Biochemist: What is the target, and what are we starting from?

Structural biologist: It is a putative bacterial 3-methyladenine DNA glycosylase, a family of DNA repair enzymes; the sequence may be only one domain of it.
Target sequence: MAAIRRTDLARSASVVAPWLLNKLLVSTVDGRTVAGRIAEVEAYEQDDPASHTFGGRTARNEVMFGRAGHLYVYLSYGIHFCANVVTGPEGSGEAVLIRSVAIESGLDDAAARRGDRPRRELSNGPGKLCQAFGVGLPHDGADLLAGGPVRLLDDGVAPPPHPLVGPRIGISKGVDTPWRFRVPAEGPTT

Biochemist: The starting binder is an antibody Fv, a heavy and a light variable domain. I number each chain sequentially from its first residue.
Starting binder: VH: EVQLVESGGGLVQPGGSLRLSCAASGFTFSDYAMHWVRQATGKGLEWVSGISLEGDSYYPDSVKGRFTISRENAKNSLYLQMNSLRAGDTAVYYCARAFMFQRYEAFGFDVWGQGTTVTVSS VL: DIQMTQSPSTLSASVGDRVTITCRASQSIRDYLAWYQQKPGKAPKLLIYKASTLFSGVPSRFSGSGSGTEFTLTISSLQPDDFATYYCKQDYEQTTFGQGTKVEIK

Computed backbone of the complex, before any changes:
């Protein structure tokens, strides 16, 4: 198993995003291990009007301008957290939003956090996965490569060679930019 | 003009149920997270539910398991199903829109309805 | 839950006075704080978000400051329209409101 290097993540968000598909997100928050494969992501770059950093550096988005491989967490709409992997060179405000994770271990702990929702609903959205993994604002700025409670790992499962690509969800500007990437689903196609 | 109008309040016995509605107009409803906030007479404001753009719902412990928030984007409508009502649920219920600025995190509730009154009494 | 404590609970003031209301969080909420004004029988109105940013259309006599655990709403010269109840609200972790501060005419 090769470690993810910071240089792997120091590329532009639009390049890193599809590369993150099938990488492992691992949480040991509160002594509970939950792990799963990243299944859906979105890229945000600084010259992108949908990005938090389009208007420049602020106290809230400072983490996005830091070293690649750090987690940027914010509260969306007063309701749920969104977790982003910081990408690009230090000083560039870029990140990849994790939108969905397919949980492979720790299902009981994830379900307990999610109020015993069905497996398919534990982590198939940005707020859902943060709740399932115990990720919130205390983890904003955490180094995903430094062995802390939230980690990004590579066990050799490659990104899909042909991810599903499309426009991003829940934005009002840059709506046509095709920076949402998904692992192709297997099963009924409709 | 941006507007939220609540309805469905009324008198109900303890243990009973009510469904509140909120009709939205003047904005693209499907682009916004929505909330319910209540206020008992002479008391402060209490958040009681929120729903994301994608339909994911969130609740404080005081109402979890009893209240269900939902939305019908095609009808520009937000709902709150309230079951197993208690006297402590007596309040004015407001529908509120999460403030959206440049698509990222909400910074407050920028549009509120005028409220609908729920009274739980025997 | 993060508890938000406002002080004072009630404040008597005259038109023209400088009014200061404080809000304390039980843990750091960075700048995830908003202020609302509510008049009797009416829905709340957003005044300030991100601790210090004035919402569109709000008079410039309103200002907010603070970060972390301590926050202040200031009205530089109280006007007749400003007699109301004021609430702070945090969005750092699952939205909660302060208990409110009523500003009354002296």
């Amino acid at each position: 198993m090769a470690a993810i290097r910071r240089t792997d993540l120091a590329r532009s968000a639009s390049v890193v995003a599809p590369w993150l598909l099938n990488k492992l997100l691992v949480s040991t928050v509160d002594g509970r291990t939950v792990a799963g494969r990243i299944a859906e992501v979105e890229a945000y770059e600084q010259d992108d009007p949908a990005s938090h950093t389009f208007g420049g550096r602020t106290a809230r988005n400072e983490v996005m301008f830091g070293r690649a491989g750090h987690l940027y967490v914010y509260l969306s709409y007063g309701i749920h957290f969104c977790a982003n992997v910081v990408t690009g060179p230090e000083g560039s405000g870029e990140a990849v939003l994790i939108r969905s994770v397919a949980i492979e271990s720790g299902l009981d702990d994830a379900a307990a956090r999610r109020g015993d929702r069905p497996r398919r609903e534990l982590s198939n959205g940005p707020g859902k996965l943060c709740q399932a993994f115990g990720v919130g604002l205390p983890h904003d700025g955490a180094d995903l490569l430094a062995g802390g409670p939230v980690r990004l790992l590579d066990d050799g499962v490659a990104p899909p060679p042909h991810p599903l690509v499309g426009p991003r969800i829940g934005i009002s500007k840059g709506v046509d930019t095709p920076w949402r990437f998904r692992v192709p689903a297997e099963g009924p196609t409709t | 003009e941006v507007q939220l109008v609540e309805s469905g309040g009324g008198l109900v016995q303890p243990g009973g149920s009510l469904r509140l509605s909120c009709a939205a107009s003047g904005f693209t409803f499907s682009d916004y997270a929505m909330h319910w906030v209540r206020q008992a007479t002479g008391k402060g404001l209490e958040w009681v539910s929120g729903i994301s753009l994608e339909g994911d719902s969130y609740y404080p412990d005081s109402v979890k398991g009893r209240f269900t928030i939902s939305r019908e984007n095609a009808k520009n409508s937000l709902y709150l199903q309230m079951n197993s009502l208690r006297a402590g649920d007596t309040a004015v219920y407001y529908c509120a829109r999460a403030f959206m600025f440049q698509r990222y995190e909400a910074f407050g509730f920028d549009v509120w309805g005028q409220g609908t009154t729920v009274t739980v009494s025997s | 839950d993060i508890q938000m404590t406002q002080s004072p609970s009630t404040l008597s003031a005259s038109v023209g006075d400088r009014v200061t209301i404080t809000c304390r969080a039980s843990q750091s909420i960075r700048d995830y704080l908003a202020w609302y004004q509510q008049k009797p029988g009416k829905a709340p109105k957003l005044l300030i978000y991100k601790a210090s940013t004035l919402f569109s259309g709000v008079p410039s006599r309103f200002s907010g400051s603070g970060s972390g655990t301590e926050f202040t709403l200031t009205i530089s010269s109280l006007q007749p329209d400003d007699f109301a109840t004021y609430y702070c609200k945090q969005d750092y972790e699952q939205t909660t409101f302060g208990q409110g501060t009523k500003v009354e005419i002296k």

Structural biologist: The site mixes basic residues (Arg60, Arg113, Arg114, Lys128) with tyrosines (Tyr44, Tyr72, Tyr74, Tyr77) and nonpolar residues such as Leu75, Ile79 and Leu137. At the start, several heavy-chain residues pack on target Tyr77, while light Arg30 pairs with target Asp140 and light Asp31 with target Arg60. All structures and all verdicts on binding here are computed; none comes from an experiment.

Biochemist: First candidate: heavy Phe107 to Tyr, in CDR-H3. What happens?

Structural biologist: It is predicted to be neutral, so the reference stays as it was. Phe107 packs on target Arg60, and Tyr107 hardly meets it. The added hydroxyl seems to find no partner, and losing that packing apparently costs little.

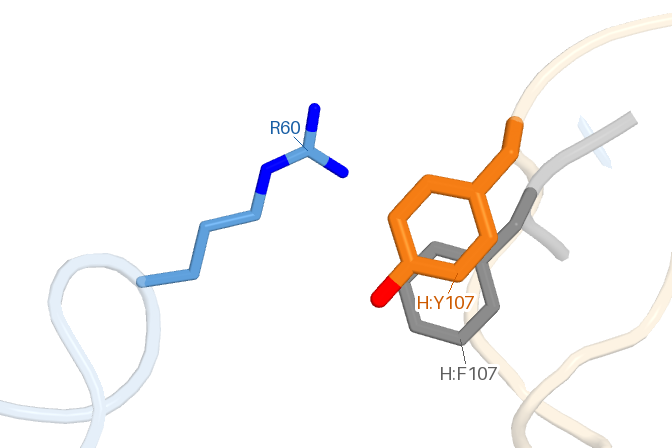
Heavy Phe107 to Tyr beside target Arg60, with the old side chain gray, the new one orange and the target blue. The close-ups each come from a single predicted structure, whose polar contacts are dashed; only those that persist from model to model count as bonds in the text.

Biochemist: And heavy Phe107 to Asp?

Structural biologist: This candidate ranks better and becomes the reference, so Asp107 is carried forward. Asp107 itself has no steady contact, but the pose shifts. Light Tyr32 now packs on target Leu75, light Lys50 packs on target Arg60, and the light Tyr92 side chain hydrogen-bonds to the backbone of target Leu137. Heavy Glu105 loses its salt bridge with Arg60, and heavy Arg103 its packing on Ala50. An acidic residue may simply suit this basic neighborhood, though the contacts don't prove it.

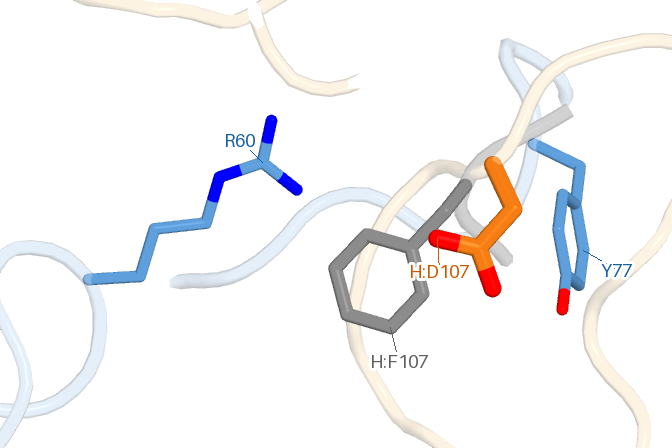
Heavy Phe107 to Asp, with target Arg60 and Tyr77.

Biochemist: Next, a pair: heavy Asp56 to Phe in CDR-H2 and heavy Gly108 to Leu in CDR-H3.

Structural biologist: Together they are predicted to weaken binding by a large margin, and the reference stands. Its Asp56 packs on target Lys128 and forms a salt bridge with it; Gly108 has no steady contact. The model finds no reliable placement for the candidate, so its new contacts can't be read. Phe cannot replace the lost charge pairing, which may contribute, but neither mutation is tested alone.

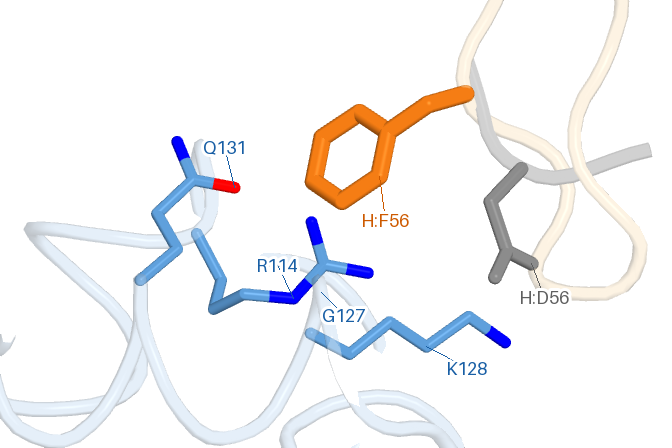
Heavy Asp56 to Phe, with target Arg114, Gly127, Lys128 and Gln131.

Biochemist: Now four in CDR-H3: heavy Met100 to Asp, Gln102 to Glu, Asp107 to Gln and Gly108 to Glu.

Structural biologist: The set ranks worse and is dropped. Met100 packs on target Tyr77, and Asp100 holds nothing steadily. Gln107 does gain packing on target Ser76 and Tyr77, plus a side-chain hydrogen bond to the Tyr77 backbone. Glu102 and Glu108 add no steady contact. Elsewhere, heavy Tyr104 stops packing on target Tyr74, and light Tyr32 on Leu75. Swapping a nonpolar side chain for a charged one against Tyr77 is a plausible cost, but the set hides each share.

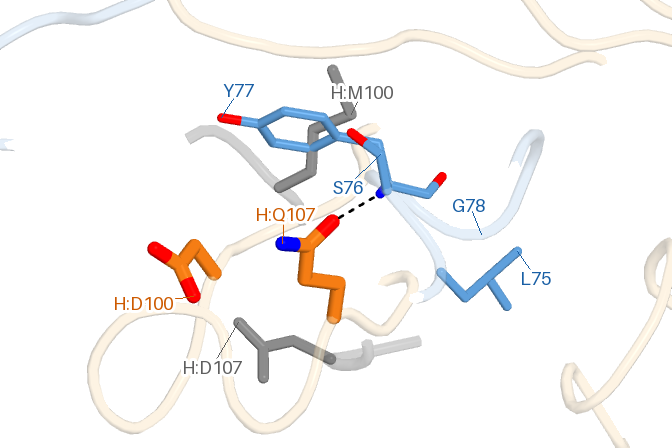
Heavy Asp107 to Gln and Met100 to Asp, with target Leu75, Ser76, Tyr77 and Gly78.

Biochemist: What about heavy Tyr104 to Asn in CDR-H3 with light Asp91 to Tyr in CDR-L3?

Structural biologist: It is expected to be a weaker binder than the reference, which is kept. Tyr104 packs on target His52 and Tyr74. Asn104 instead packs on Tyr77 and makes backbone hydrogen bonds to Ser76 and Tyr77. Light Asp91 only grazes the target, whereas Tyr91 hydrogen-bonds to Arg60 and packs on Leu75, where light Tyr32 no longer packs. The loss of an aromatic ring at 104 may outweigh these gains, though the pair can't be separated.

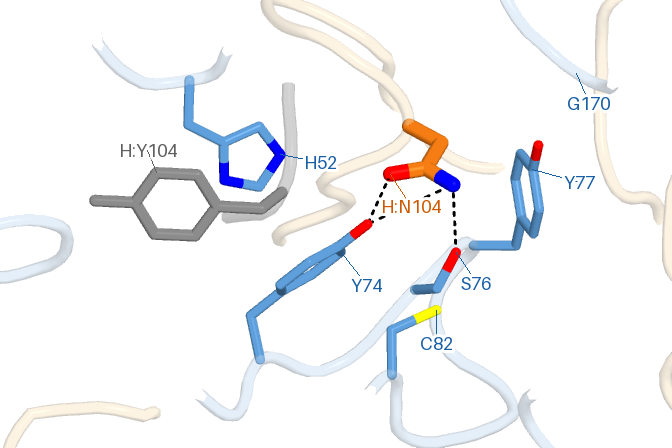
Heavy Tyr104 to Asn, the old binder laid onto the new pose, with target His52, Tyr74, Ser76, Tyr77, Cys82 and Gly170.

Biochemist: Then heavy Ala98 to Gly, Phe99 to Leu and Tyr104 to Phe, all in CDR-H3, plus light Tyr92 to Leu in CDR-L3.

Structural biologist: As a group they are predicted to be deleterious, so none is kept. Phe104 keeps its packing on target His52 and Tyr74 and adds Tyr44, Met64 and Asn84. Gly98 loses a light touch on Tyr77, and Leu99 gains one. Light Leu92 still packs on Leu137 but gives up Tyr92's hydrogen bond to that residue's backbone and its packing on Pro138. The pose shifts, heavy Asp56 swaps Lys128 for Arg114, and light Tyr32 releases Leu75 and Leu137. Losing the polar group at light 92 may matter; the group doesn't settle it.

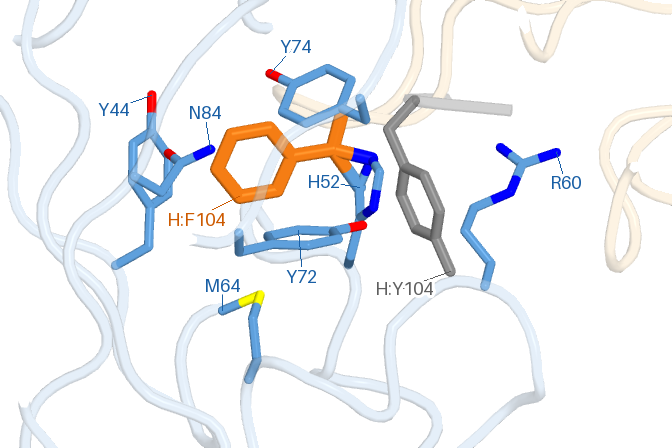
Heavy Tyr104 to Phe, with target Tyr44, His52, Arg60, Met64, Tyr72, Tyr74 and Asn84.

Biochemist: A single mutation now: light Tyr32 to Arg, in CDR-L1.

Structural biologist: Far worse, by the predicted ranking, and the reference is unchanged. Tyr32 packs on target Arg60, Leu75 and Leu137. Arg32 keeps Leu75, with a hydrogen bond to its backbone, but puts a positive charge close to Arg60. The pose shifts: heavy Met100 leaves Tyr77, and light Tyr92 loses its bond to the Leu137 backbone. Repulsion between like charges is the likeliest reason.

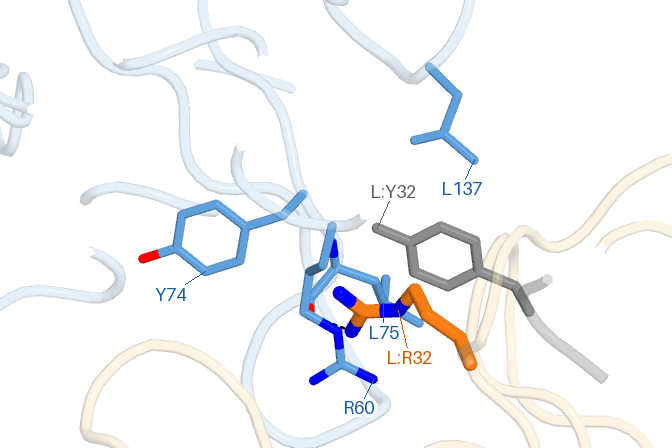
Light Tyr32 to Arg, with target Arg60, Tyr74, Leu75 and Leu137.

Biochemist: Four heavy-chain mutations: Ser52 to Val and Asp56 to Tyr in CDR-H2, Ala98 to Gly and Asp107 to Glu in CDR-H3.

Structural biologist: This combination is predicted to weaken binding severely and goes no further. The model can't place it dependably, leaving only the reference's contacts to consider. There, Asp56 pairs with target Lys128, Ser52 brushes Ile79 and His80, Ala98 brushes Tyr77, and Asp107 has no steady contact. Tyr56 would lack the acidic charge facing Lys128, a possible factor among four.

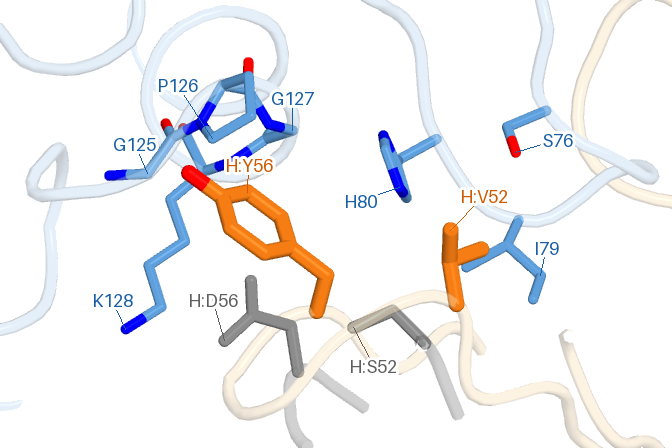
Heavy Asp56 to Tyr and Ser52 to Val, the candidate laid onto the earlier pose, with target Ser76, Ile79, His80, Gly125, Pro126, Gly127 and Lys128.

Biochemist: Another four: heavy Ser52 to Asn and Tyr58 to Phe in CDR-H2, light Phe55 to Leu in CDR-L2, and light Asp91 to Gln in CDR-L3.

Structural biologist: Predicted to strengthen binding, this candidate becomes the new reference with all four mutations. Asn52 packs on target Tyr77 and His80 and hydrogen-bonds to His80, where Ser52 made only light contact. Phe58 keeps Ile79 and His80 and adds Gly127 and Gln131. Light Gln91 packs on Leu75 and hydrogen-bonds to the Gly78 backbone; light residue 55 touches nothing steadily before or after. The larger amide side chains at 52 and 91 plausibly help, but no mutation is isolated.

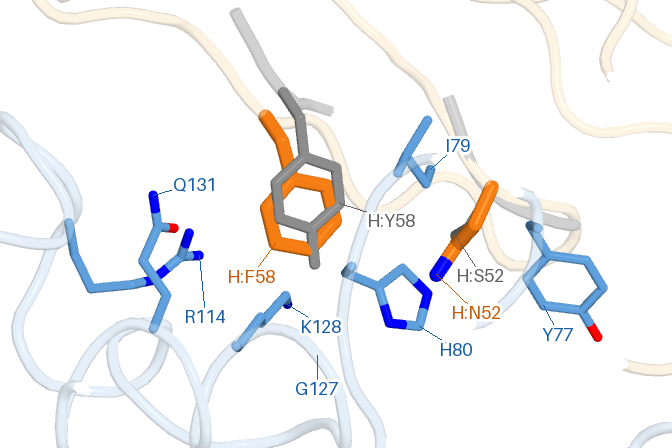
Heavy Tyr58 to Phe and Ser52 to Asn, with target Tyr77, Ile79, His80, Arg114, Gly127, Lys128 and Gln131.

Biochemist: On that reference, heavy Ala106 to Lys and Asp107 to Pro, both in CDR-H3?

Structural biologist: The pair is predicted to be strongly deleterious, and the reference holds. In it, Ala106 packs on target Tyr77 and Asp107 now forms a salt bridge with Arg60. Lys106 has no steady contact, and Pro107 scarcely meets Arg60. Proline has no charge to offer that arginine, a likely part of the loss, though the two changes come together.

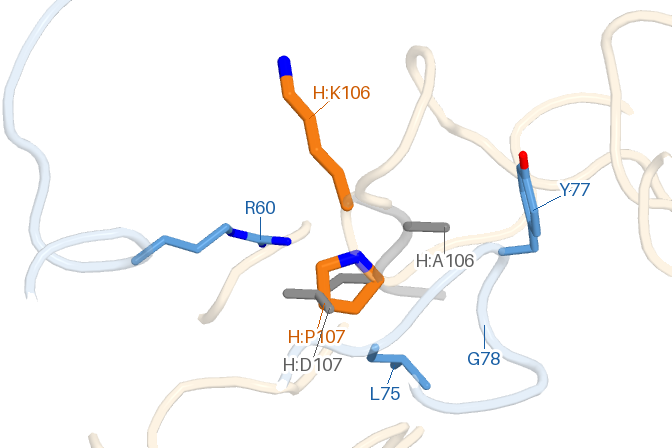
Heavy Ala106 to Lys and Asp107 to Pro, with target Arg60, Leu75, Tyr77 and Gly78.

Biochemist: Heavy Gly50 to Arg in CDR-H2, heavy Arg103 to His in CDR-H3, light Arg30 to Tyr in CDR-L1 and light Thr95 to Ile in CDR-L3?

Structural biologist: It ranks far worse, so all four are discarded. In the reference, light Arg30 forms a salt bridge with target Asp140, and heavy Arg103 hydrogen-bonds to the Gly170 backbone. Gly50 and light Thr95 make only slight contact, with Ile79 and Gly78. The candidate has no dependable pose. Tyr30 cannot replace Arg30's charge, which may hurt, but the blame can't be divided.

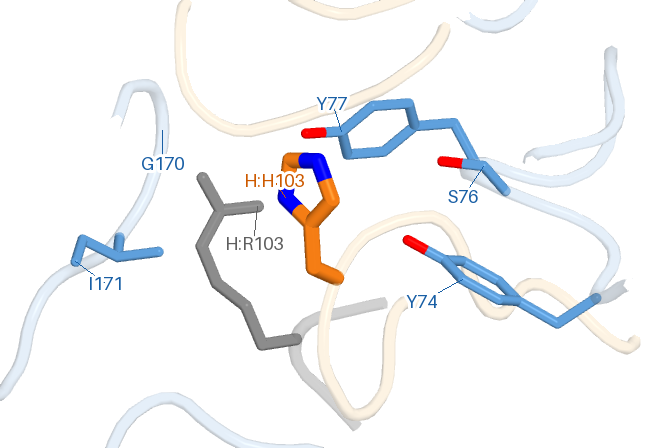
Heavy Arg103 to His, the candidate laid onto the earlier pose, with target Tyr74, Ser76, Tyr77, Gly170 and Ile171.

Biochemist: Heavy Leu53 to Pro in CDR-H2, heavy Tyr104 to Gly and Asp107 to Phe in CDR-H3, and light Thr95 to Ile again.

Structural biologist: A much weaker binder is expected, and the reference remains. Pro53 packs on target Tyr77 just as Leu53 does, and light residue 95 only grazes Gly78 either way. Gly104 loses the packing on His52 and Tyr74, keeping just a backbone bond with Tyr77. Phe107 packs on Arg60 but gives up the salt bridge. The missing ring and missing charge are the likely costs, in unknown proportion.

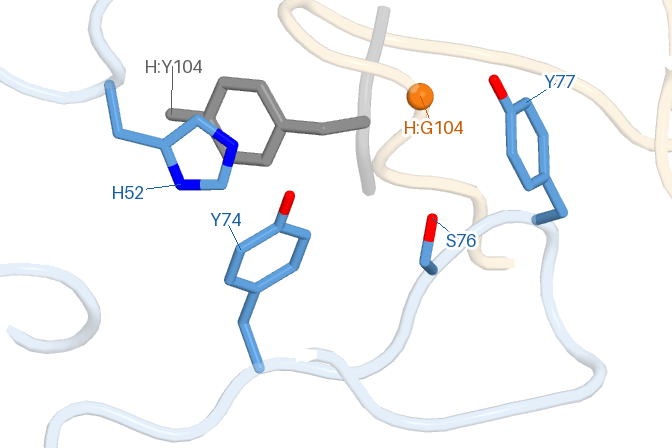
Heavy Tyr104 to Gly, with target His52, Tyr74, Ser76 and Tyr77.

Biochemist: Heavy Leu53 to Pro once more, now with heavy Ala98 to Val in CDR-H3?

Structural biologist: Here the prediction is beneficial, and both mutations enter the new reference. Pro53 preserves the packing on target Tyr77, and Val98 packs on that tyrosine where Ala98 barely reached it. Heavy Glu54 loses its salt bridge with Arg99. The larger nonpolar side chain at 98 probably helps, but Pro53 may share the credit.

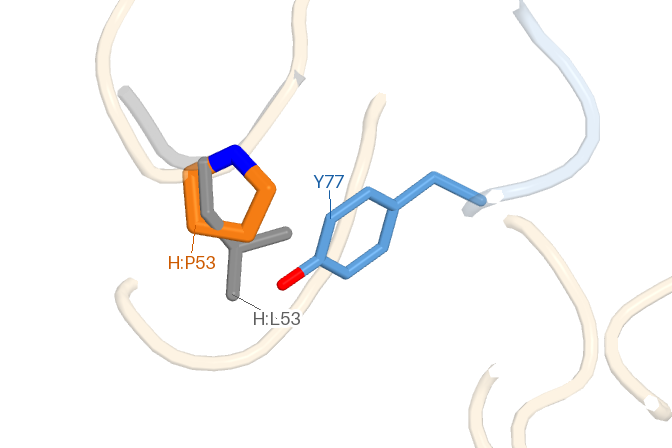
Heavy Leu53 to Pro, with target Tyr77.

Biochemist: Next, heavy Arg103 to His and Asp107 to Gly, both in CDR-H3.

Structural biologist: Together they rank worse, leaving the reference in place. His103 gains packing on target Tyr74 and Tyr77 and a hydrogen bond to Ser76, where Arg103 makes only loose contacts. Gly107, however, drops the salt bridge with Arg60, and light Gln91 loses its contacts with Gly78. The lost acidic charge is a reasonable explanation, not an isolated one.

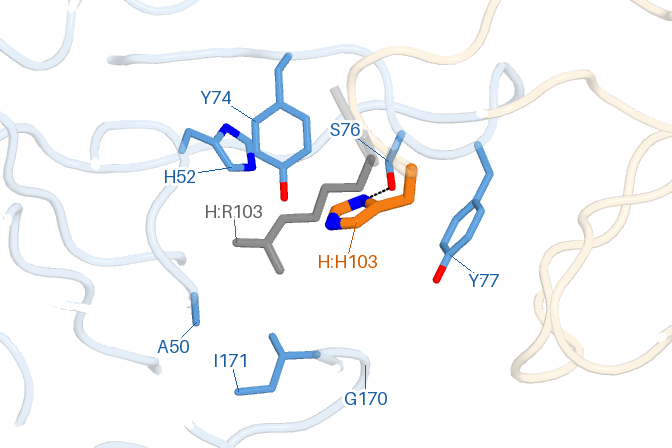
Heavy Arg103 to His, with target Ala50, His52, Tyr74, Ser76, Tyr77, Gly170 and Ile171.

Biochemist: Light Thr95 to Ile, this time alone?

Structural biologist: No real change is predicted, and Thr95 stays. Both side chains only skim target Gly78. Light Gln91 loses its packing on Gly78 and heavy Ala106 a backbone bond with it, yet the ranking hardly moves; the contacts don't explain why.

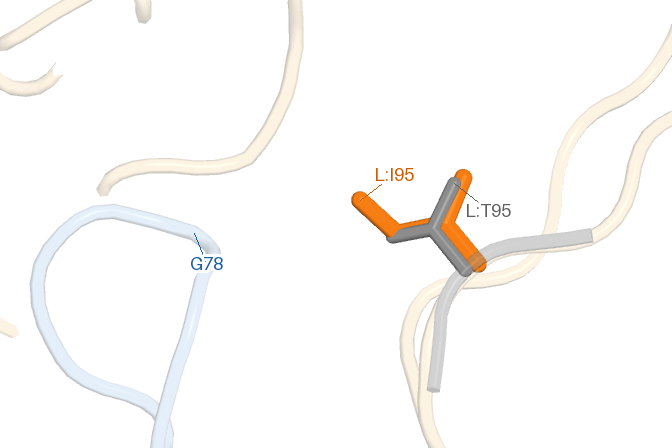
Light Thr95 to Ile, with target Gly78.

Biochemist: And light Glu93 to Ser, also in CDR-L3?

Structural biologist: Predicted neutral, so Glu93 stays too. Either residue merely skims target Phe81. Heavy Glu54 regains its salt bridge with Arg99, without a visible benefit. A side chain this loosely engaged probably has little to lose.

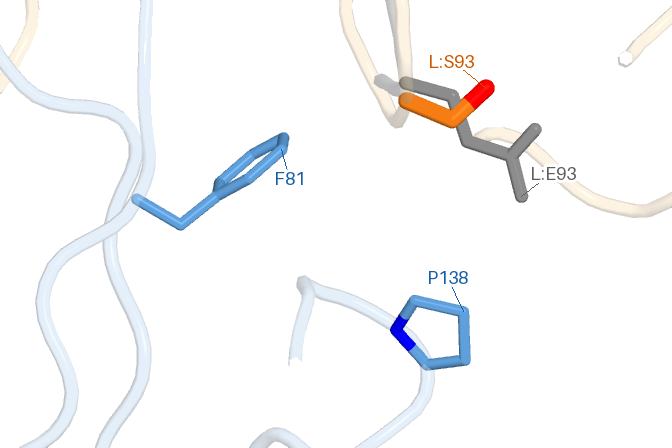
Light Glu93 to Ser, with target Phe81 and Pro138.

Biochemist: So which design finishes best?

Structural biologist: The reference with heavy Asn52, Pro53, Phe58, Val98 and Asp107, and light Leu55 and Gln91. It ranks far better than the start, and its modelled interface is confident, though real binding remains unknown.
Final binder: VH: EVQLVESGGGLVQPGGSLRLSCAASGFTFSDYAMHWVRQATGKGLEWVSGINPEGDSFYPDSVKGRFTISRENAKNSLYLQMNSLRAGDTAVYYCARVFMFQRYEADGFDVWGQGTTVTVSS VL: DIQMTQSPSTLSASVGDRVTITCRASQSIRDYLAWYQQKPGKAPKLLIYKASTLLSGVPSRFSGSGSGTEFTLTISSLQPDDFATYYCKQQYEQTTFGQGTKVEIK

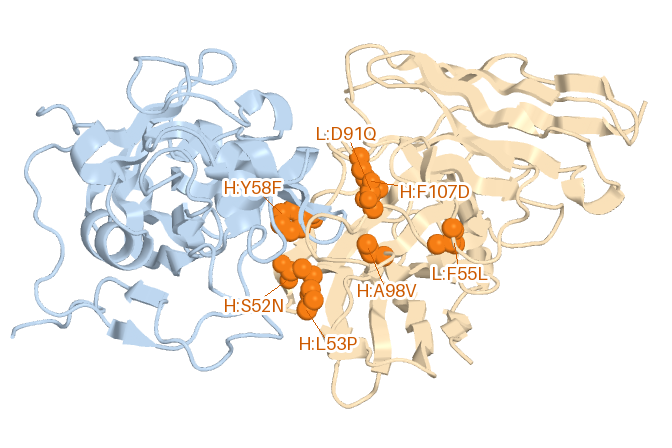
The whole final complex, target pale blue and binder pale orange, with side chains that differ from the start as orange spheres.

Biochemist: What does this target want from a binder?

Structural biologist: The predictions favor acidic side chains facing its basic patches. Heavy Asp107 beats Phe on its own and ends up paired with Arg60. Gln, Glu, Pro, Phe and Gly there all appear in losing combinations, so even Glu is no proven substitute. Heavy Asp56 pairs with Lys128, and both aromatic replacements fall in failed sets.

Around Tyr77, they favor compact nonpolar residues: heavy Val98, Pro53, Met100 and Ala106. Pro53 also appears in a losing set, so it is not sufficient alone. Heavy Tyr104 is best left as Tyr, since Asn, Phe and Gly all arrive in losing company. Heavy Phe58 suits Ile79 and His80, while heavy Asn52 and light Gln91 suit polar contacts with His80 and Gly78; those three were only tested together.

On the light chain, keep Tyr32, the clearest single result, and keep Arg30 opposite Asp140, with less certainty. Light 93 and 95 tolerate the changes tried. Above all, avoid placing new positive charge beside Arg60, and be wary of giving up a salt bridge for bulk.